The target is a DUF3052 domain-containing protein from a Flavobacteriaceae bacterium.

Target sequence: MTKRSSTTPLYKKLGITNDSNILVLNSPKSYIDFFSDFPVNVNIHITENRRQFEFIHVFVQTTEELEMFFKIAKKSLNNKGLLWISWPKKTSKIVSELDKFMILKYGLANGLVDTKVVSVDENWSGHKFVVRLCDRG

Starting minibinder sequence: SNEKYLQMFREFLEALAKEAGRMTPEEIASQIEGFMAEMAEDMREDEFQARKAAEKAGISVSSQ

The predicted pose of the binder on its target:
């Protein structure tokens, strides 16, 4: 009997691995509260430093937050890393001016390409971005 | 009307054109395909919401 992929744990959808250091910016709640299952030995950083990260997840509700946190995230992103940008779903109670097309255009204008969209939870969607191939070493 | 979606598509193409010289053909194709899929999903959602709003307002005899 084959299992459908709709049961894939969120951490796998996002690409979070054991024994990793990740950067999470502007999360609306404790990041691990999004997950029913979470990898072991993950160190969650909530402020940027001079370190480069292979995984960054940013939560934004306004254009101003997008501009500020995207700039921080891009500077902190390893050129082989994953950047997830999350914004509120239209069906959530969170009022936001952002939509998936604004997020896509912003990433594209800033040297990133979008590879997929997922549902993070009932209130949040996420766009996955990677560095353009020509900018990856 | 689809004027909203035509403008969204124009803005997307303008953004893509500015960056296309730094993208592979495969990356460009993937961005277009992704945009079209997301636009189609939004169009279906807009249709659903419009029908829902018309039902709530009791509009059954004037469909224009």
């Amino acid at each position: 009997m084959t299992k459908r992929s709709s049961t894939t744990p969120l951490y796998k959808k996002l690409g979070i691995t054991n024994d990793s250091n990740i950067l999470v910016l502007n999360s609306p709640k404790s990041y691990i509260d999004f997950f029913s299952d979470f990898p072991v030995n993950v160190n969650i950083h909530i402020t940027e430093n001079r370190r480069q990260f292979e995984f960054i997840h940013v939560f934004v509700q306004t254009t101003e937050e997008l501009e500020m946190f995207f700039k921080i995230a891009k500077k902190s992103l390893n050129n082989k890393g994953l950047l997830w940008i999350s914004w509120p779903k239209k069906t959530s109670k969170i009022v936001s001016e952002l939509d998936k097309f604004m997020i896509l255009k912003y990433g594209l204008a800033n040297g990133l390409v979008d590879t997929k969209v997922v549902s993070v939870d009932e209130n949040w969607s996420g766009h996955k971005f990677v560095v353009r191939l020509c900018d990856r070493g | 009307s689809n004027e909203k979606y035509l403008q969204m598509f124009r803005e997307f193409l303008e953004a893509l054109a500015k960056e296309a010289g730094r993208m592979t053909p495969e990356e460009i194709a993937s961005q277009i395909e992704g945009f079209m899929a997301e636009m189609a999903e939004d169009m279906r959602e807009d249709e659903f919401q419009a029908r829902k709003a018309a039902e709530k307002a009791g509009i059954s005899v004037s469909s224009q």

Every structure and every effect on binding described here was predicted by computation, not measured.

## Mutant 1: position 22

Swapping arginine 22 to methionine, in the loop between the binder's helices, was predicted to weaken binding. Arg22 had rested against the target's Arg132 despite their shared positive charge. Methionine removed that apparent repulsion, kept the packing and also reached the target's Cys134, so the contacts did not explain the loss. The starting design remained the incumbent, the best design so far.

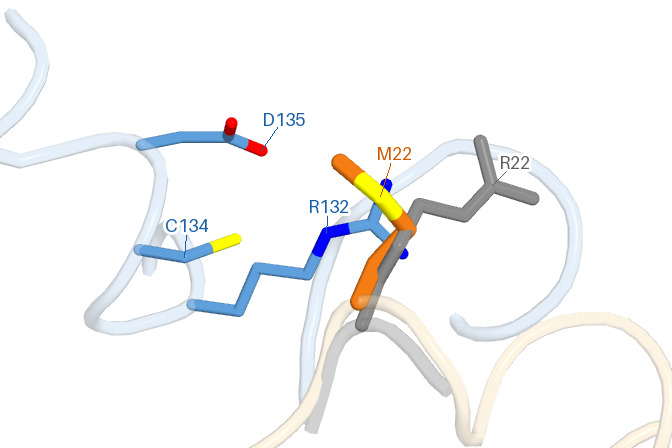
Arginine 22 to methionine beside the target's Arg132 and Cys134, with the old side chain gray, the new one orange and target residues blue. These views use one predicted model apiece and draw its polar contacts as dashes; the text counts only contacts that most of the models share.

## Mutant 2: position 42

In the binder's second helix, changing aspartate 42 to asparagine brought a large predicted loss. Asp42 had formed salt bridges with the target's Lys90 and Lys100 and lain against Phe101, whereas the mutant could not be placed reliably on the target. Asparagine is similar in size but neutral, which suggested that the charge mattered in this design. The swap was discarded.

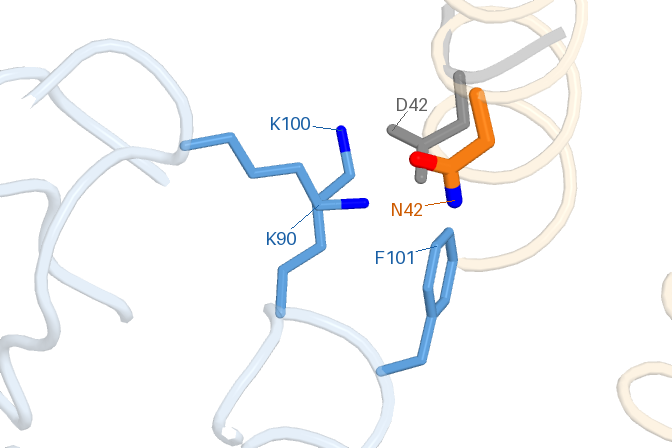
Aspartate 42 to asparagine, superimposed on the earlier pose, near the target's Lys90, Lys100 and Phe101.

## Mutant 3: positions 23 and 31

This mutant combined methionine 23 to glutamine in the loop with glutamine 31 to arginine in the second helix. The modelled interface deteriorated sharply, and neither swap was kept. Met23 had covered the target's Leu108, while Gln31 had touched Val113 and hydrogen-bonded to the backbone of Asp114. Losing either the hydrophobic cover or the hydrogen bond could have been responsible, but no dependable binding geometry emerged.

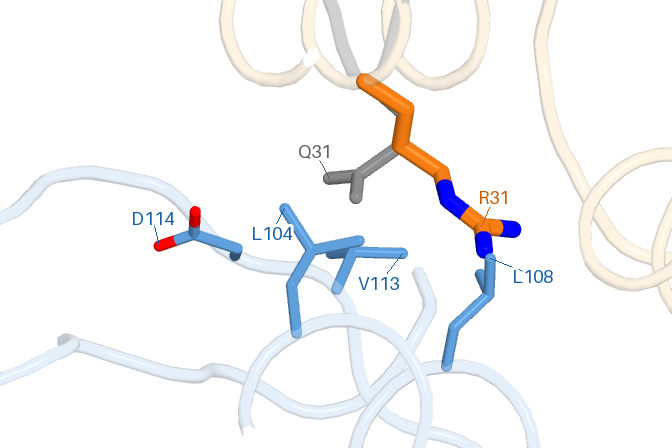
Glutamine 31 to arginine, superimposed on the earlier pose, near the target's Leu108, Val113 and Asp114.

## Mutant 4: position 34

Changing glycine 34 to leucine in the second helix produced a predicted gain. Glycine, lacking a side chain, had made no persistent contact. Leucine reached the target's Leu104, Asp114 and Lys116, and the binder's Glu27 and Phe35 gained packing against the target's Val113 and Leu104, respectively. Leucine probably filled vacant space, and its greater preference for helices may also have helped. This mutant became the incumbent.

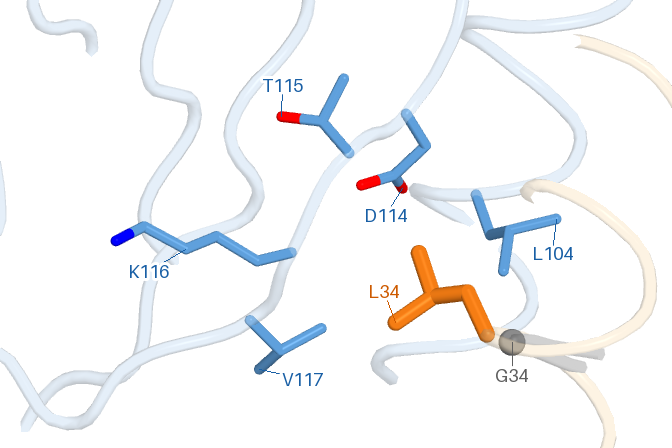
Glycine 34 to leucine among the target's Leu104, Asp114 and Lys116.

## Mutant 5: positions 8 and 22

With methionine 8 to leucine in the first helix and arginine 22 to lysine in the loop, predicted binding was improved. Leu8 met the target's Phe101 as methionine had, and Lys22 still held a positive charge near the target's Arg132. These similar contacts offered no clear explanation, and neither swap could be credited alone. Both were carried forward.

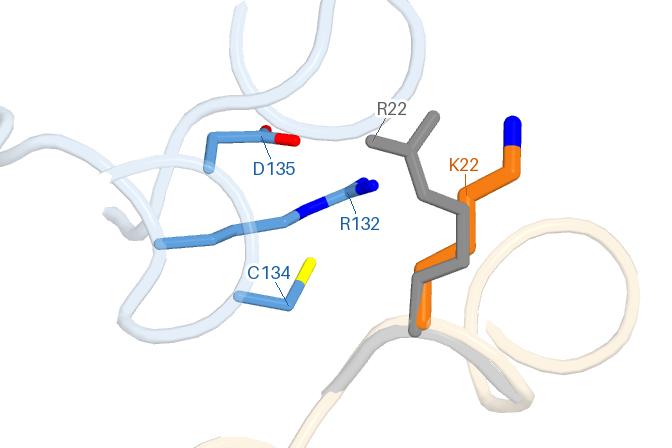
Arginine 22 to lysine beside the target's Arg132, Cys134 and Asp135.

## Mutant 6: positions 8 and 35

Leucine 8 to tyrosine, paired with phenylalanine 35 to glutamate in the second helix, made the design far less likely to bind, by the model. Both original residues had leaned on the target's Phe101, and Phe35 also on Leu104. The mutant had no reliable placement and was set aside. Tyrosine may have crowded this hydrophobic patch, or burying glutamate's charge there may have been too costly.

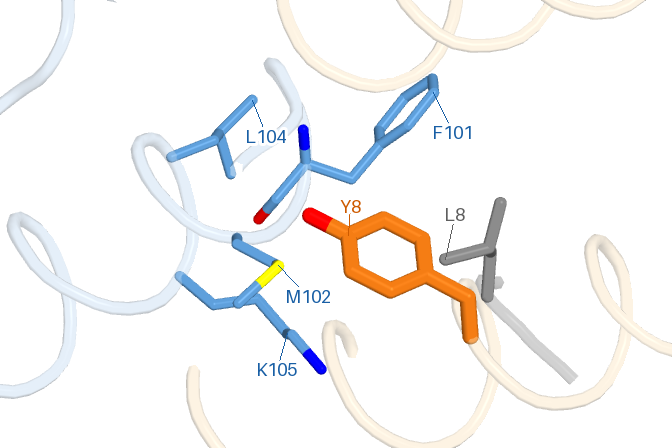
Leucine 8 to tyrosine, superimposed on the earlier pose, near the target's Phe101, Leu104 and Lys105.

## Mutant 7: positions 35 and 42

Swapping phenylalanine 35 to leucine and aspartate 42 to methionine greatly reduced predicted binding. The swaps removed an aromatic ring from beside the target's Phe101 and Leu104, along with the charge that had paired with its Lys90. Either could have mattered, but the mutant's position was too uncertain to reveal new contacts. The incumbent stood.

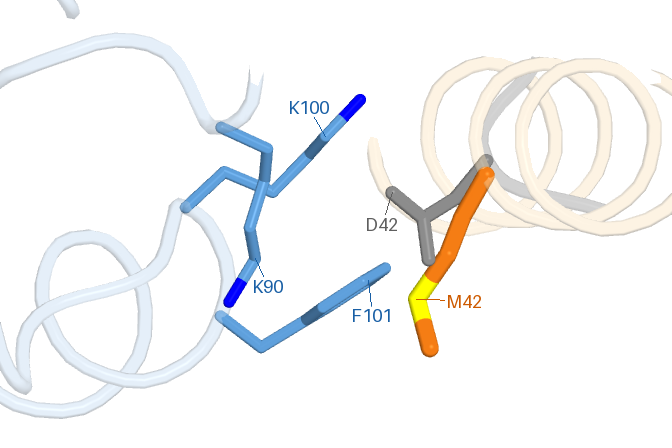
Aspartate 42 to methionine with the target's Lys90, Lys100 and Phe101.

## Mutant 8: position 22

A predicted loss followed the loop swap of lysine 22 to serine. Serine replaced the proximity of like charges with a hydrogen bond to the target's Arg132. As with methionine here, an apparently friendlier contact gave a poorer result, for reasons the contacts did not reveal. Lys22 was retained.

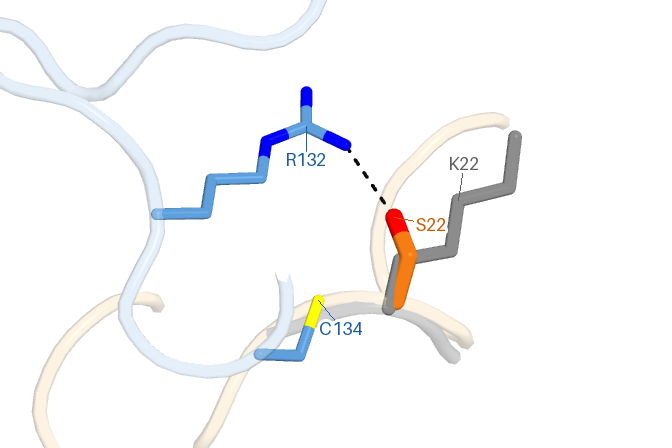
Lysine 22 to serine beside the target's Arg132 and Cys134.

## Mutant 9: positions 22 and 34

Returning lysine 22 to arginine and leucine 34 to glycine was predicted to weaken binding. Arginine kept a positive charge near the target's Arg132, but glycine gave up the packing against its Leu104, Asp114 and Lys116. Because mutant 4 had isolated the benefit of Leu34, its removal was the likelier cause. Neither reversal was adopted.

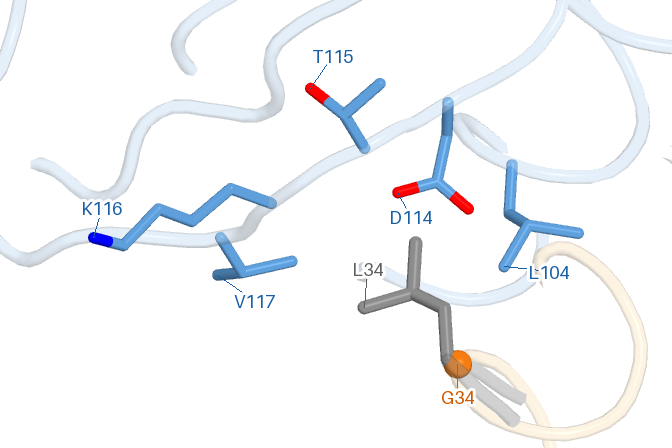
Leucine 34 to glycine among the target's Leu104, Asp114 and Lys116.

## Mutant 10: position 35

On changing phenylalanine 35 to isoleucine, the modelled interface deteriorated. Isoleucine still touched the target's Phe101 but no longer reached Leu104. The binder's Leu34 also lost contact with the target's Lys116, and Asp42 lost its salt bridge to the target's Lys90 and its packing against Lys100. Hydrophobicity alone seemed insufficient: the larger ring may have seated the whole helix. Phe35 stayed.

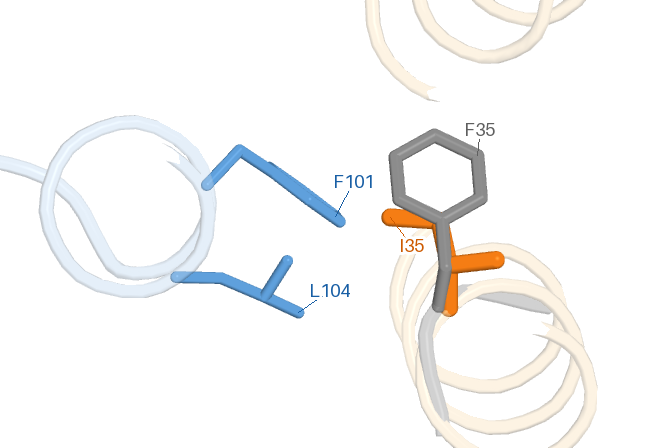
Phenylalanine 35 to isoleucine beside the target's Phe101 and Leu104.

## Mutant 11: positions 15 and 38

Alanine 15 to isoleucine in the first helix accompanied glutamate 38 to valine in the second, and the modelled interface improved. Ala15 had only grazed the target's Leu108, whereas isoleucine settled against Lys105, Leu108 and Ala109. Val38 gave up glutamate's salt bridge and backbone hydrogen bond to the target's Lys100, still packed against Lys100 and Phe101, and exchanged Val117 for Leu104. The binder's Glu19 lost contact with the target's Leu108.

Broader hydrophobic coverage of the target helix plausibly outweighed the lost polar contacts, although the swaps' contributions could not be separated. Both entered the incumbent.

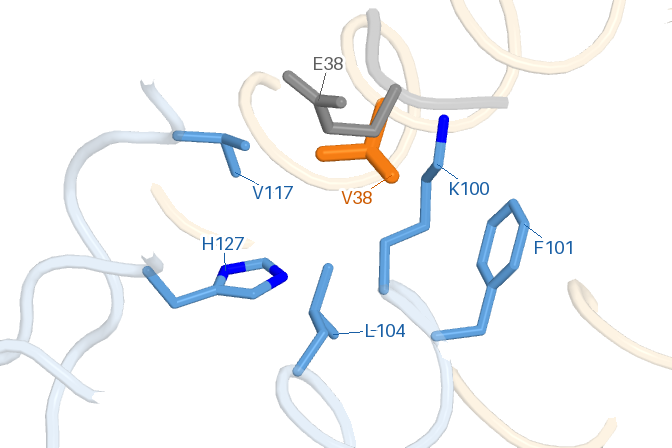
Glutamate 38 to valine among the target's Lys100, Phe101, Leu104 and Val117.

## Mutant 12: positions 49 and 56

Farther along the second helix, glutamine 49 to glutamate and lysine 56 to alanine left predicted binding essentially unchanged. Gln49 had merely brushed the target's Thr91, and neither Lys56 nor the new residues engaged the target consistently. Both positions appeared peripheral, and the incumbent was kept.

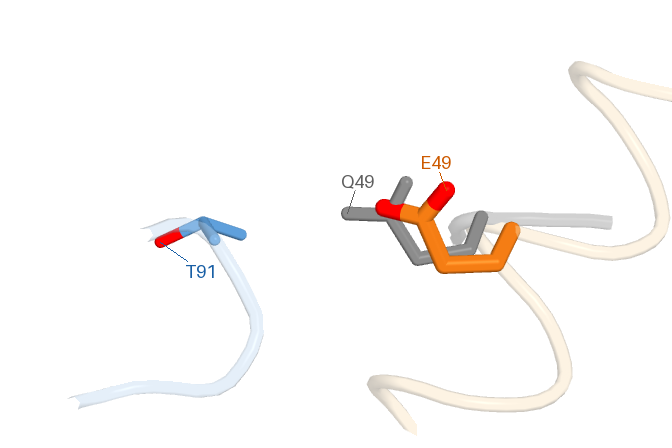
Glutamine 49 to glutamate, shown with the target's Thr91.

## Mutant 13: position 49

Tried alone, glutamine 49 to glutamate made no appreciable difference to predicted binding. Either side chain only skimmed the target's Thr91, so the added charge apparently had little to interact with. The swap was not carried forward.

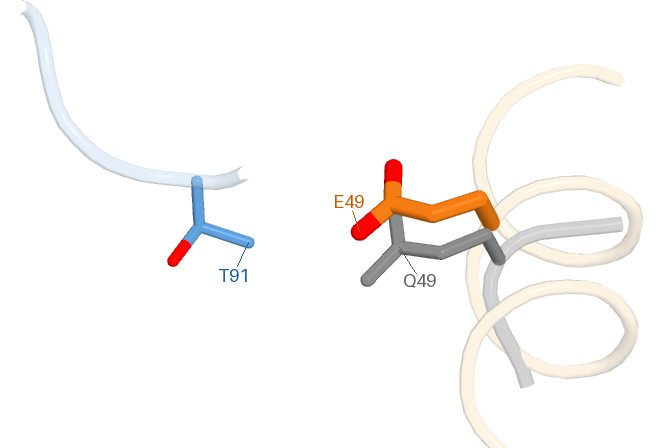
The single swap of glutamine 49 to glutamate near the target's Thr91.

## Mutant 14: positions 31 and 38

A mutant carrying glutamine 31 to valine and valine 38 to methionine was less likely to bind, by the model. Val31 touched the target's Leu108 but lost glutamine's packing against Val113 and Asp114 and its hydrogen bond to the Asp114 backbone. Met38 kept valine's partners, adding contact with the target's His127 and a backbone hydrogen bond to Lys100.

Other gains included a salt bridge from the binder's Glu41 to the target's Lys100. Releasing the target strand may have cost more than these additions supplied, though methionine could also have fitted poorly. The incumbent remained.

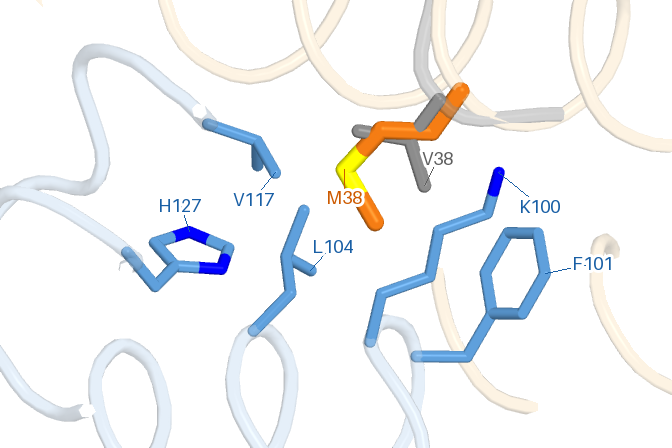
Valine 38 to methionine among the target's Lys100, Phe101, Leu104 and His127.

## Mutant 15: positions 8 and 42

After swapping leucine 8 to methionine and aspartate 42 to threonine, predicted binding stayed about level. Met8 still met the target's Phe101, but Thr42 lost the salt bridges to its Lys90 and Lys100. The binder's Glu11 and Phe12 gained contact with the target's Phe101, and Glu19 with its Leu108, while Phe35 left its Leu104.

The new packing may have compensated, or this incumbent may have depended less on Asp42 than the starting design had. Neither swap was kept.

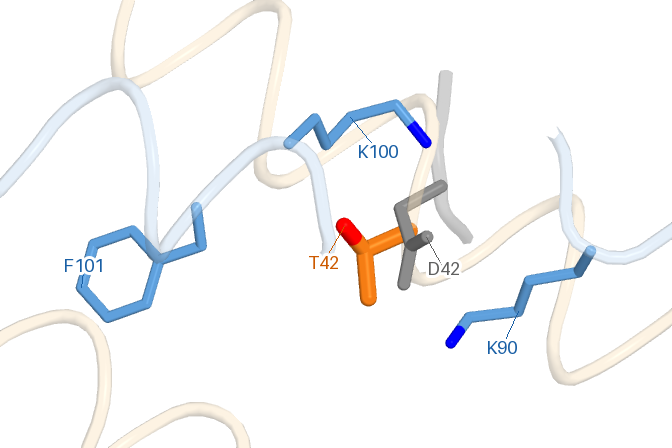
Aspartate 42 to threonine near the target's Lys90, Lys100 and Phe101.

## Mutant 16: position 35

Changing phenylalanine 35 to arginine caused a large predicted loss. Arginine formed a salt bridge with the target's Asp114, touched Leu104 and hydrogen-bonded to its backbone, but abandoned Phe101. Despite some gains along the second helix, the binder's Phe12, Leu16 and Glu19 lost packing against the target's Leu104, Leu108 and Ala109, respectively. A charge in the hydrophobic center apparently unsettled the first helix. The mutant was rejected.

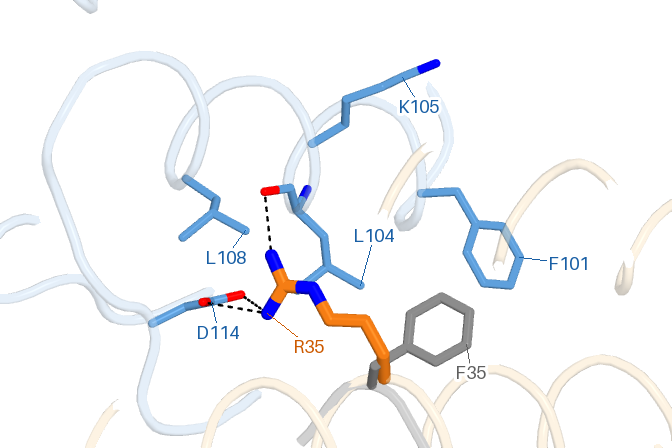
Phenylalanine 35 to arginine among the target's Phe101, Leu104, Leu108 and Asp114.

## Mutant 17: positions 34 and 42

Together, leucine 34 to asparagine and aspartate 42 to methionine were predicted to weaken binding severely. Leu34 had spanned the target's Asp114, Thr115 and Lys116, whereas asparagine engaged only Thr115, hydrogen-bonding to its backbone. Met42 kept the packing against the target's Lys100 and Phe101 but could form no salt bridges. Some packing appeared elsewhere, yet Phe35 lost the target's Leu104. Narrower strand coverage and lost charge pairing may both have contributed, and the incumbent held.

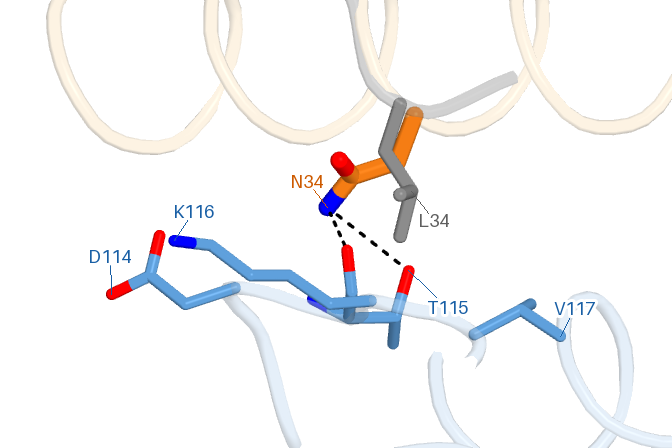
Leucine 34 to asparagine beside the target's Asp114, Thr115 and Lys116.

## Mutant 18: positions 15 and 22

With isoleucine 15 to phenylalanine and lysine 22 to aspartate, the modelled interface deteriorated markedly. Phe15 touched the target's Lys105 and Ala109 but missed Leu108. The binder's Leu16 also lost that leucine, and Glu19 lost the target's Ala109, suggesting that the ring fitted poorly. Asp22 scarcely reached the target's Arg132 despite their opposite charges. Either swap could have been responsible, and both were dropped.

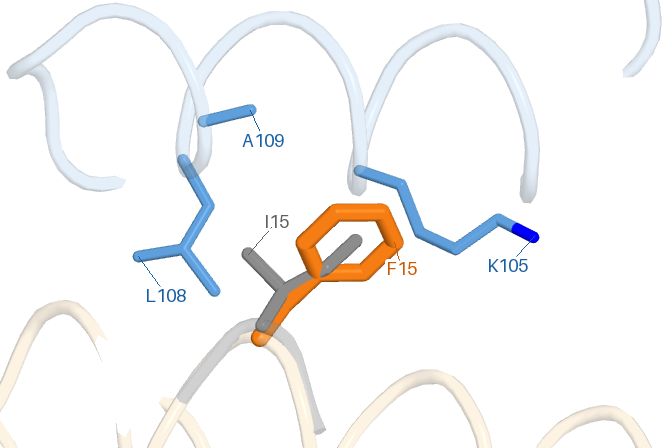
Isoleucine 15 to phenylalanine beside the target's Lys105, Leu108 and Ala109.

## Mutant 19: positions 11 and 24

Combining glutamate 11 to glutamine in the first helix with threonine 24 to isoleucine in the loop sharply reduced predicted binding. Glu11's salt bridge to the target's Lys105 became a hydrogen bond, while Ile24 rested against the target's Leu133 as threonine had. The lost charge pair was a plausible cause, though isoleucine might also have disturbed the loop. Neither swap was retained.

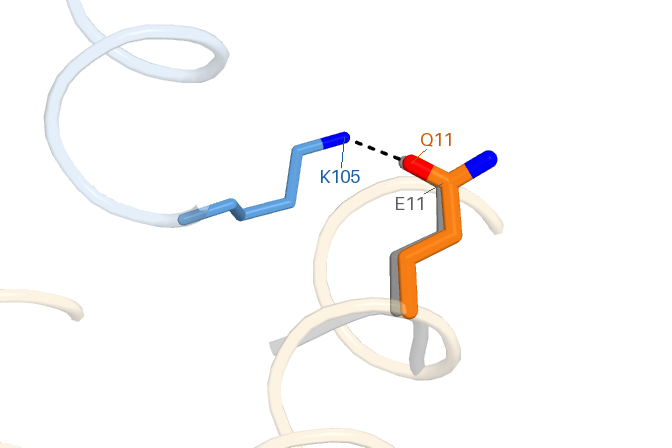
Glutamate 11 to glutamine opposite the target's Lys105.

## The final design and the target's preferences

Mutant 11 was the best design overall, with a large predicted gain over the start. It carried methionine 8 to leucine, alanine 15 to isoleucine, arginine 22 to lysine, glycine 34 to leucine and glutamate 38 to valine.

Final sequence: SNEKYLQLFREFLEILAKEAGKMTPEEIASQIELFMAVMAEDMREDEFQARKAAEKAGISVSSQ

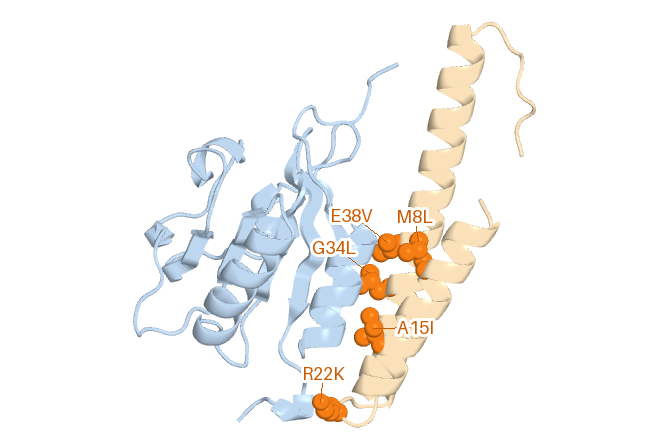
The final complex, with the target pale blue, the binder pale orange and side chains that differ from the start as orange spheres.

The predictions favored hydrophobic cover over the target's Phe101, Leu104 and Leu108, supplied by the binder's Leu8, Phe12, Ile15, Leu16, Met23, Phe35, Val38 and Met39. Phenylalanine was preferred at position 35 over isoleucine and especially arginine. Leu34, lying along the target strand, gave the only gain isolated to a single swap, while Ile15 and Val38 were favored as a pair.

Around this center, the favored design paired Glu11 with the target's Lys105, Glu19 with its Arg132, and Asp42 with its Lys90 and Lys100, while Gln31 hydrogen-bonded to the target backbone. Asp42 was the safest choice at its position, although threonine was tolerated in a later double mutant. Binder position 22 did best with lysine or arginine despite the nearby like charge.

The predictions argued against charge or a smaller side chain at binder position 35, and against glycine at 34. Less certainly, because the swaps came in pairs, they discouraged aromatic rings at 8 and 15, asparagine at 34, and replacing Glu11 or Gln31. New hydrogen bonds and salt bridges did not, by themselves, signal a predicted gain.